Reshaping a helical minibinder against CheW

The target, the bacterial chemotaxis protein CheW: MAETTNLQLCSFQLADATFGLDTMLVQEIIKVPDITKVYLAPKEITGIINLRGKIVTIIDLAIKLELTTEVEMTNRKIIIVESQEEHFGLVVDNINDVIHIDGEELDAAPSNVRVAQSRFISGVFRDNEQLIAILNLNEVINPAEKKTE

The starting binder, 93 residues long: MSEKEKEKIIKEIKELEKLVEKLQKKLIKLHKEAKAFFRAQMKIFKKYFPDDKELYKKFMKLPSDYFRSYLDLNEFLEAAIEVLEKEIKELQQ

The predicted pose of the binder on its target:
Amino acid sequence: MAETTNLQLCSFQLADATFGLDTMLVQEIIKVPDITKVYLAPKEITGIINLRGKIVTIIDLAIKLELTTEVEMTNRKIIIVESQEEHFGLVVDNINDVIHIDGEELDAAPSNVRVAQSRFISGVFRDNEQLIAILNLNEVINPAEKKTE
Amino acid sequence: MSEKEKEKIIKEIKELEKLVEKLQKKLIKLHKEAKAFFRAQMKIFKKYFPDDKELYKKFMKLPSDYFRSYLDLNEFLEAAIEVLEKEIKELQQ
């Protein structure tokens, strides 16, 4: 994949942390509907939904990143993303705002980010008093991830 | 209110719901077109003005303002569906 310096992020909240996702990857944002469970799916796969005739796999991002949230599922939002003509839903706590950043202002993941979580984070920057973690979407949706023993 | 009257009202509300769904599809299509435009804009910037950070900030204001408006419209249409579904459920009780 070509190096992306897209500096416009859709900011969202997940547990006590603030994240950003490239707005060009965002298709739409929906409230959590009834989700159909998938037998034997990994725990981070909440299930699937039928969104206007398309089957969309729903990923619980808090579970994927090993975060604990106090927000009830019914009060969360789903960010619908498109990658290589496939659609995925990322469950997040809430949508914040649009953030502009210069690619040169991105730093490596901070020292307090766990190793497992670092593969899902492509960079960080500070917006006022908040540290914002840039989500690595390809790693998040990639089913071939390897677990540390 | 009679059960026949409730069924007629529910049918009409479902037709309104379909109209909102059509608006959602149009908004999504507009978003795809807008993203294509902004990709083209960024290619021009990177090709001809890659080191001009002040021009870059001006280029990015337009897509940022657009995306905020898109989020607002997206939320409005979701809320409209929610209201119509609530009305249907209340009539079915």
């Amino acid at each position: 994949m070509a190096e992306t310096t897209n500096l416009q992020l859709c900011s969202f909240q997940l547990a006590d942390a603030t994240f950003g996702l490239d707005t060009m990857l965002v298709q739409e944002i929906i409230k959590v509907p009834d989700i159909t469970k998938v037998y034997l799916a990994p725990k981070e796969i909440t299930g699937i939904i039928n969104l206007r005739g398309k089957i969309v796999t729903i990923i619980d991002l808090a579970i994927k990143l090993e975060l604990t949230t106090e927000v009830e599922m019914t009060n969360r939002k789903i960010i619908i993303v498109e990658s290589q003509e496939e659609h995925f839903g990322l469950v997040v706590d809430n949508i914040n705002d649009v953030i502009h950043i210069d690619g040169e202002e991105l730093d490596a993941a901070p020292s307090n980010v766990r190793v497992a979580q670092s593969r899902f984070i492509s960079g960080v920057f500070r917006d006022n008093e908040q540290l914002i973690a840039i989500l690595n979407l390809n790693e998040v949706i990639n089913p071939a991830e390897k677990k540390t023993e | 209110m009679s059960e026949k009257e409730k069924e007629k009202i529910i049918k009409e509300i479902k037709e309104l719901e379909k109209l909102v769904e059509k608006l959602q599809k149009k908004l999504i299509k507009l978003h795809k077109e807008a993203k294509a435009f902004f990709r083209a804009q960024m290619k021009i910037f990177k090709k001809y003005f890659p080191d001009d950070k002040e021009l870059y900030k001006k280029f990015m204001k337009l897509p940022s303002d657009y995306f905020r408006s898109y989020l607002d419209l997206n939320e409005f249409l979701e809320a409209a569906i929610e209201v119509l579904e609530k009305e249907i459920k209340e009539l079915q009780q």

The site on CheW is built mostly from strands, including Q8, C10, Q27 to I30 and D97 to H100, with helical T23 and M24 and loop residues V26, K31 and R52 alongside. The binder faces it with two helices, the first supplying positions 25 to 39 and the second positions 53 to 82. All structures and binding effects here are computed, and it would take experiments to confirm them. Each design is compared with its parent, the leading sequence at that point.

The first design replaces K with Y at position 32, S with Q at 64, R with Y at 68 and L with M at 71, and is predicted to be very harmful. In the parent, S64 hydrogen-bonds to CheW's Q8 and H100, and R68 forms a salt bridge with its D97, which tyrosine cannot do. The variant has no reliable docked position, so the responsible replacement is unclear.

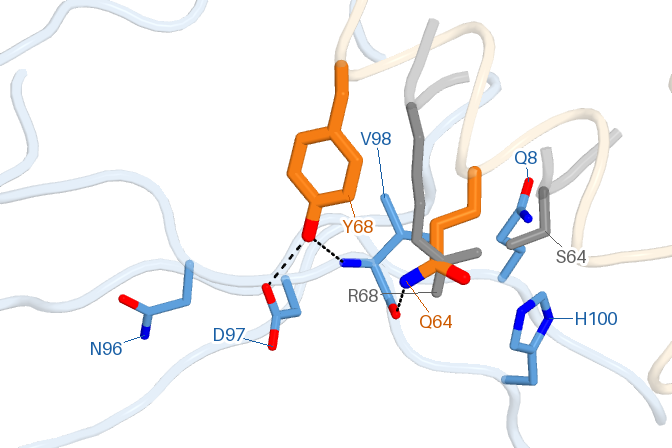
S to Q at 64 and R to Y at 68 beside CheW's Q8, D97, V98 and H100, with old side chains gray, new ones orange and target residues blue. Throughout, dashed lines are the polar contacts of just the one model drawn; the text goes by what most predictions agree on, which may be fewer bonds.

Next come I to Q at position 28, K to Y at 53, M to R at 60 and L to F at 71. The set is computed to be strongly unfavorable. It removes the charge that pairs K53 with the target's D102 and E104, and adds one where M60 rests against the target's Q8 and H100. Either might matter, but the complex is too uncertain to tell.

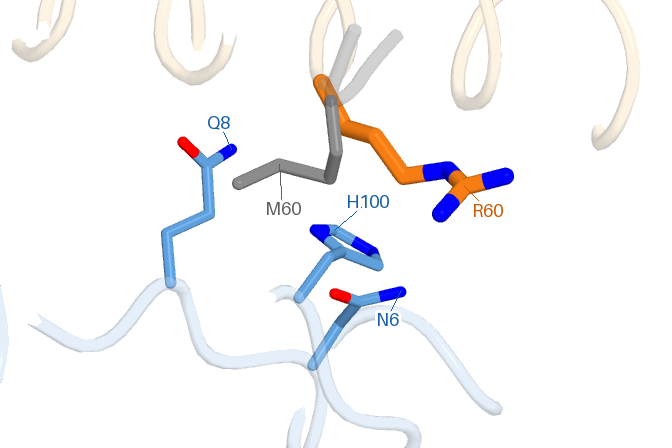
M to R at 60, with target residues N6, Q8 and H100.

K to R at position 32, P to L at 63, R to L at 68 and L to A at 71 are together predicted to do great harm. Leucine cannot keep R68's salt bridge, and alanine offers little of the surface that L71 lays against the target's I29. With no dependable placement for the binder, these remain possibilities.

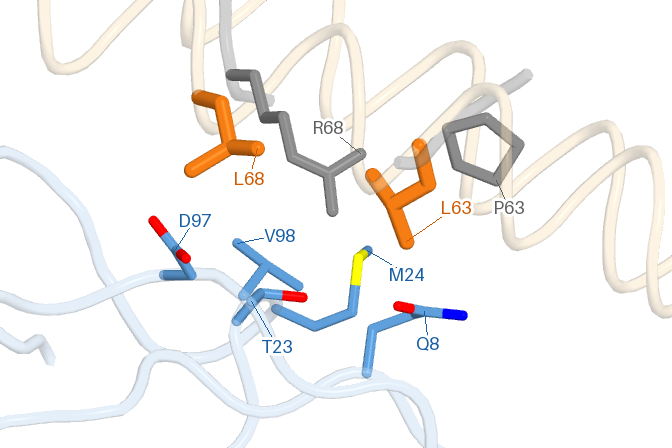
R to L at 68 and P to L at 63, near target residues Q8, T23, M24, D97 and V98.

A single replacement, K to E at position 35, is computed to be unfavorable. The parent's lysine lies along CheW's M24 and hydrogen-bonds to the backbone of M24 and V26. Backbone carbonyls need a donor, and glutamate is both shorter and an acceptor, which probably explains why the binder no longer docks convincingly.

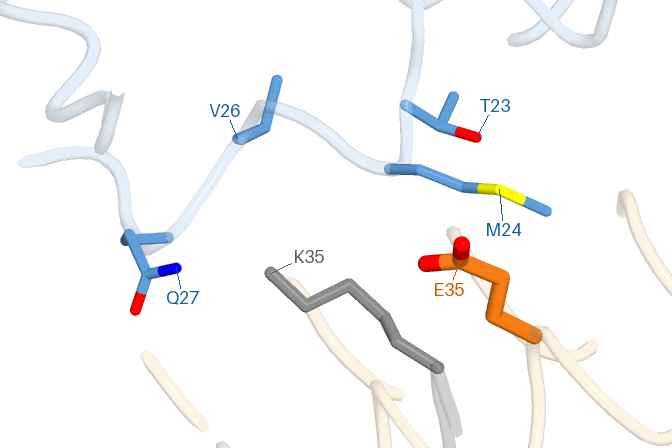
K to E at 35, with target residues T23, M24, V26 and Q27.

The following design combines K to Y at position 53, F to L at 67, E to I at 78 and E to R at 82, and is predicted to be harmful. The parent's F67 sits among the target's C10, T23, V26 and V98, where leucine would fill less space. The binder's E82 pairs with the target's K31, which arginine would tend to repel. No trustworthy structure emerges to separate these effects.

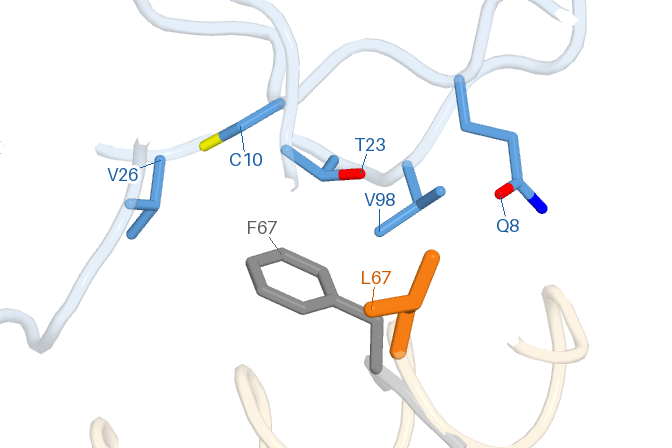
F to L at 67, among target residues Q8, C10, T23, V26 and V98.

R to K at position 39, Y to Q at 56, F to W at 67 and Y to L at 70 are computed to be highly unfavorable as a group. Tryptophan may crowd the space F67 occupies, and leucine lacks the hydroxyl with which Y70 reaches the backbone of CheW's Q27. The new contacts cannot be modelled reliably.

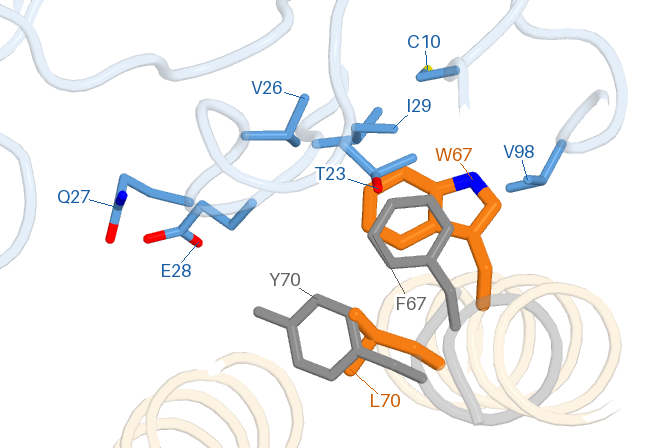
F to W at 67 and Y to L at 70, with target residues including C10, V26, Q27 and V98.

With K to R at position 35, K to A at 46, F to Y at 67 and N to H at 74, the predicted effect is very harmful, and the binding arrangement is uncertain. The parent's K46 makes no lasting contact, but K35 and N74 both hydrogen-bond to the target's backbone, bonds that depend on reach and angle. Tyrosine also brings a hydroxyl into the largely nonpolar surroundings of position 67.

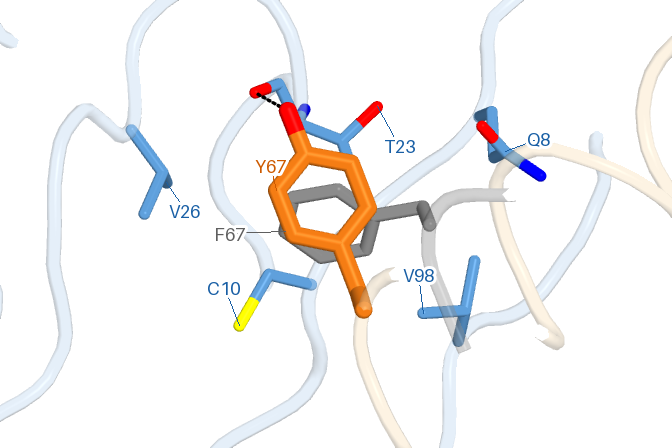
F to Y at 67, among target residues Q8, C10, T23, V26 and V98.

K to E at position 25, I to V at 28, S to L at 64 and E to L at 75 are computed to be favorable together. L64 gives up serine's hydrogen bond to CheW's H100, but keeps the backbone bond to Q8 and lies against Q8, V98 and H100. V28 settles against the target's Q27 and E28, L75 reaches its I29, and E25 puts an acid where a lysine faced its R52. Nearby, the binder's M60 gains a backbone bond to Q8, and F67 shifts from C10 and V26 toward M24. Added nonpolar contact and better charge matching are plausible causes, though no replacement can be credited alone. This design becomes the parent.

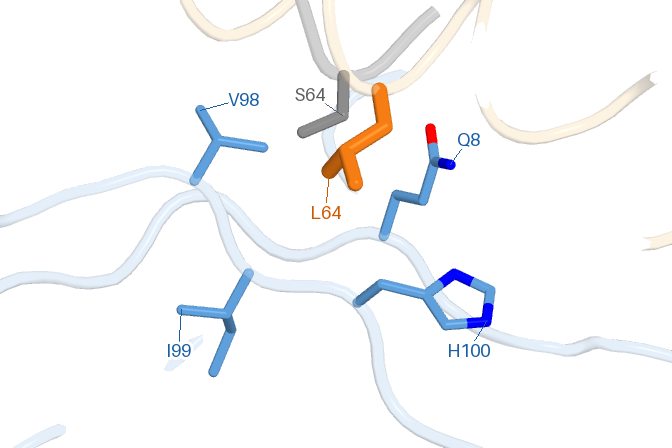
S to L at 64, with target residues Q8, V98, I99 and H100.

F to K at position 67, by itself, is predicted to be severely harmful. The ring rests on the target's T23, M24 and V98, and without it the binder finds no convincing position. A flexible, charged chain is probably a poor substitute for a broad nonpolar face here.

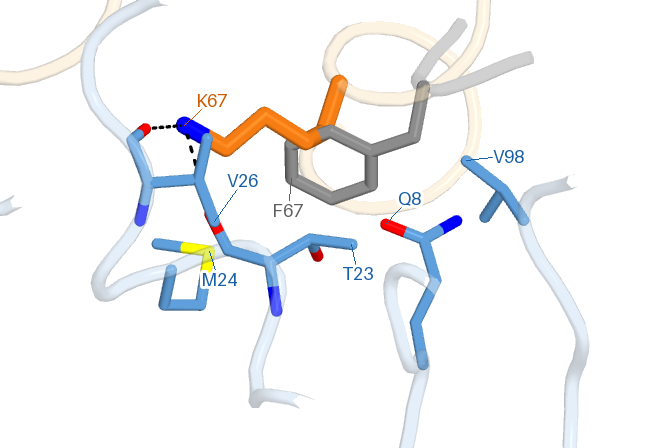
F to K at 67, with target residues Q8, T23, M24, V26 and V98.

Another design makes V to I at position 20, P to K at 63, N to Q at 74 and E to Q at 85, and is computed to be strongly unfavorable. Glutamine's extra length could upset N74's bond to the backbone of CheW's I29, and neutralizing E85 removes a salt bridge with its K31. The variant's placement is too doubtful to confirm either idea.

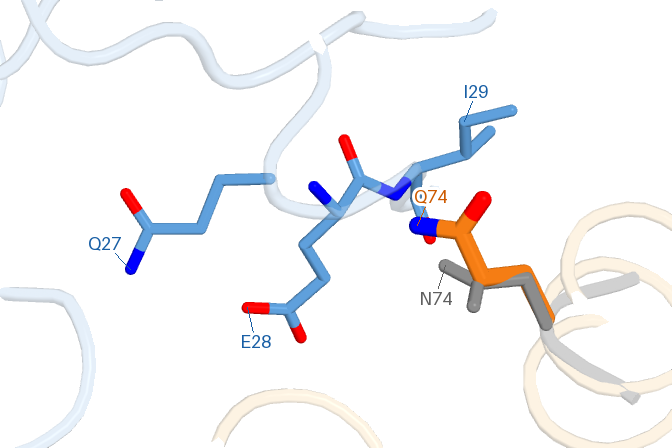
N to Q at 74, overlaid on the parent's pose, with target residues Q27, E28 and I29.

E to G at position 25, K to W at 32, L to N at 71 and E to K at 82 are predicted to be very harmful in combination, leaving no credible docked model. The parent's L71 touches the target's I29, I95 and V98, a greasy patch that should suit asparagine poorly. Glycine also tends to weaken helices, and lysine at 82 brings a like charge toward the target's K31.

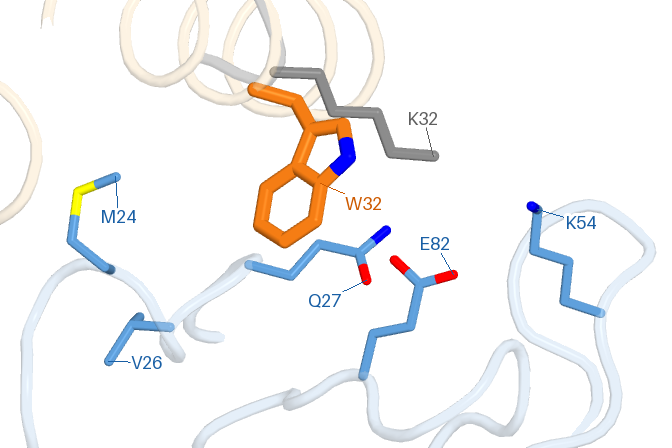
K to W at 32, overlaid on the parent's pose, with target residues including M24, V26, Q27 and K54.

A to D at position 79 is computed to be strongly favorable. The alanine has no persistent contact with CheW, whereas the aspartate forms a salt bridge with its K31, and the binder's L75 now also meets the target's K77. The gain probably comes from adding a complementary charge without sacrificing an existing contact. This design is the new parent.

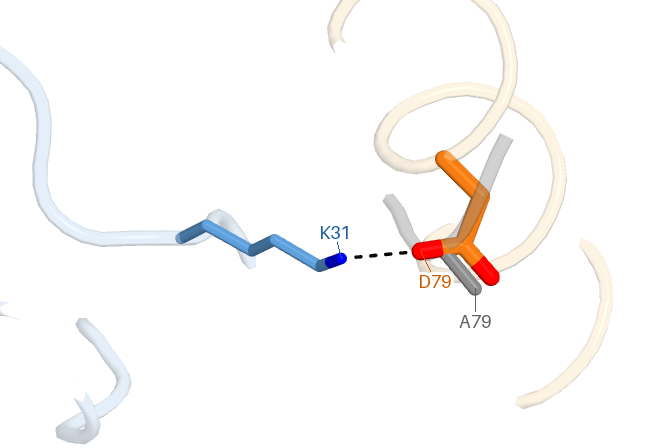
A to D at 79, with target residue K31.

K to Q at position 46 is predicted to be harmless, with no real gain. The lysine touches the target's M1, and the glutamine only grazes M1 and A2. This contact with the end of the chain seems to count for little, and the parent is kept.

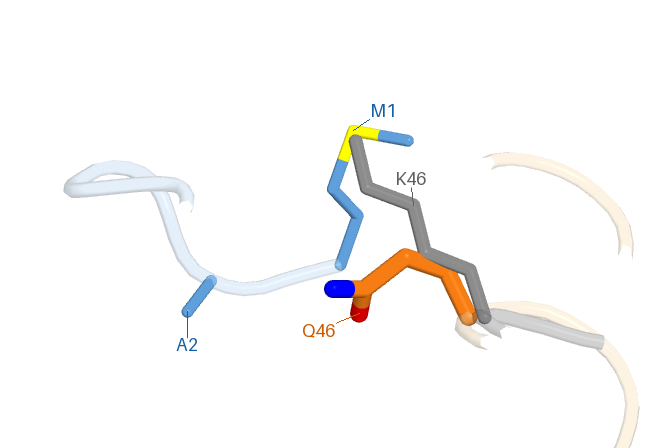
K to Q at 46, with target residues M1 and A2.

For P to Y at position 63, the computed effect is about neutral. Proline just brushes CheW's Q8, while tyrosine covers Q8, T23 and M24 and hydrogen-bonds to T23. Elsewhere, the binder's F67 trades M24 for V26 and L75 gains I29, but M60 loses its backbone bond to Q8 and L71 loses V98. Gains and losses may cancel, and the tyrosine is not retained.

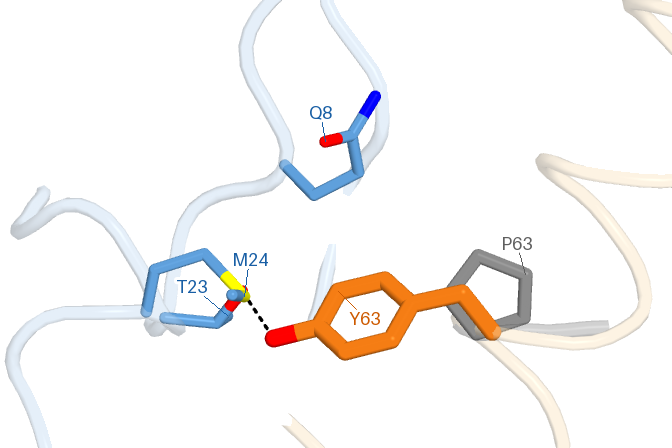
P to Y at 63, with target residues Q8, T23 and M24.

The set of E to D at position 25, H to N at 31, M to E at 42 and L to I at 71 is predicted to be helpful. D25 forms a salt bridge with the target's R52, which the glutamate only skimmed. N31 keeps histidine's bond to the backbone of the target's V26, though it loses contact with Q27. I71 stays on the target's I29 and exchanges V98 for C10, while position 42 remains off the interface. The salt bridge and the refitted nonpolar contact are both candidates for the gain, and all four replacements pass into the parent.

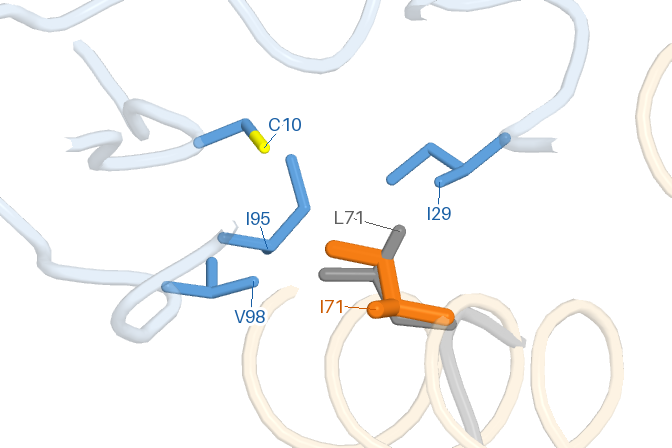
L to I at 71, with target residues C10, I29, I95 and V98.

P to K at position 63, this time alone, is computed to make little difference and is not kept. Lysine preserves the contact with CheW's Q8 and adds M24. Position 63 appears tolerant, which suggests that the earlier group containing this lysine suffered from its other replacements.

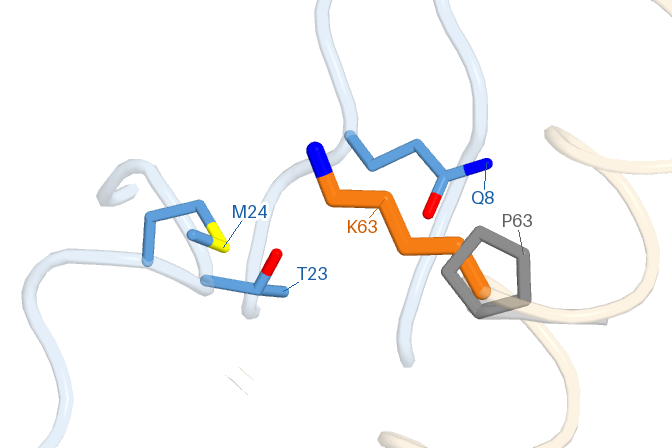
P to K at 63, with target residues Q8, T23 and M24.

R to K at position 68 is predicted to be harmless but no improvement, so arginine stays. Lysine still lies against the target's V98, yet loses both the salt bridge to D97 and the hydrogen bond to V98's backbone. Those polar contacts may be worth less than they look, at least while a long, basic side chain remains.

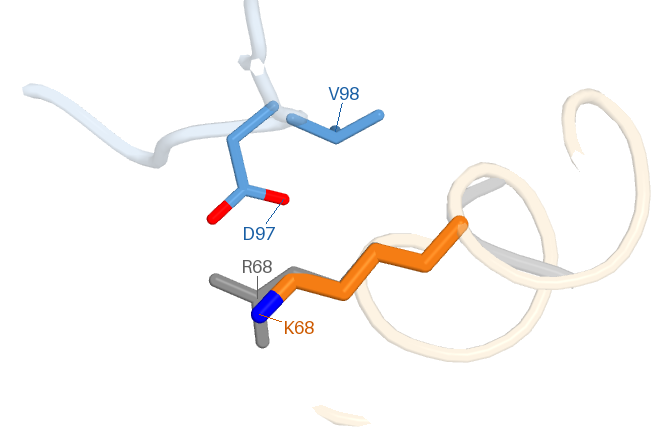
R to K at 68, with target residues D97 and V98.

K to R at position 32, K to Y at 46, F to K at 67 and Y to T at 70 are computed to be highly unfavorable. Y46 gains a hydrogen bond to CheW's N6, and K67 gains one to the backbone of V26 while losing M24. T70 falls short of the Q27 backbone that tyrosine reached. The binder's N31 and K35 both lose their bonds to V26, V28 leaves Q27, and the binder's E78 ends up near the like charge of the target's E28. The new bonds apparently cannot offset these losses, consistent with the predicted harm of lysine at 67 alone.

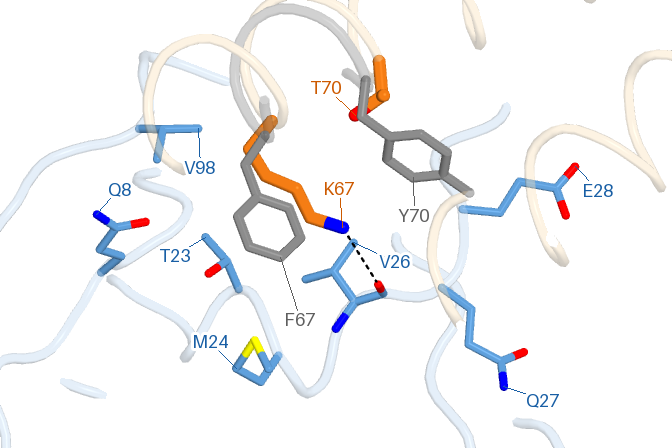
F to K at 67 and Y to T at 70, with target residues including T23, M24, V26, Q27 and V98.

The best design overall carries D25, V28, N31, E42, L64, I71, L75 and D79. It is computed to be far more favorable than the start, with a confidently modelled interface.

Its sequence: MSEKEKEKIIKEIKELEKLVEKLQDKLVKLNKEAKAFFRAQEKIFKKYFPDDKELYKKFMKLPLDYFRSYIDLNLFLEDAIEVLEKEIKELQQ

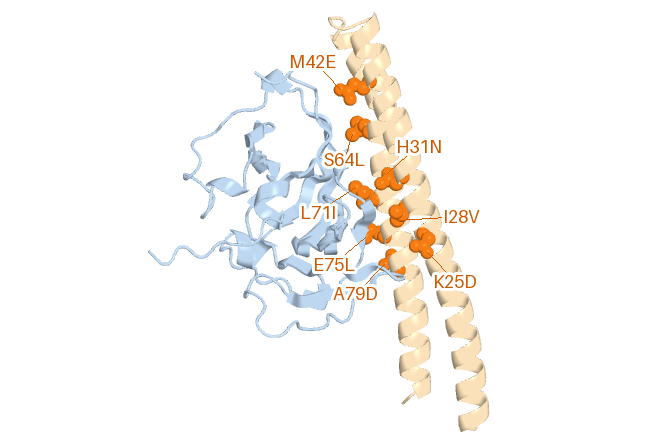
The final complex, with CheW pale blue, the binder pale orange and side chains that differ from the start as orange spheres.

The predictions favor a nonpolar core on the binder's second helix, with phenylalanine at 67 against CheW's T23, M24 and V98. Every design that replaces this ring fares worse, although only lysine is tested alone. Around it, the favored design has aliphatic side chains at 64, 71 and 75 and valine at 28, all introduced in groups and so individually less certain.

Beside that core, the models favor side chains that hydrogen-bond to the target's backbone from M24 to I29: lysine at 35, supported by a single replacement, along with N31, Y70 and N74. They also favor acids facing CheW's basic residues, most clearly aspartate at 79 against K31, accompanied by E82 and by D25 against R52. Positions 46 and 63 tolerate the single replacements tried, and 68 accepts lysine as well as arginine. The predictions argue most directly against a positive charge in place of the ring at 67 and an acid at 35, and more tentatively against shortening Y70 or placing basic residues opposite the target's K31.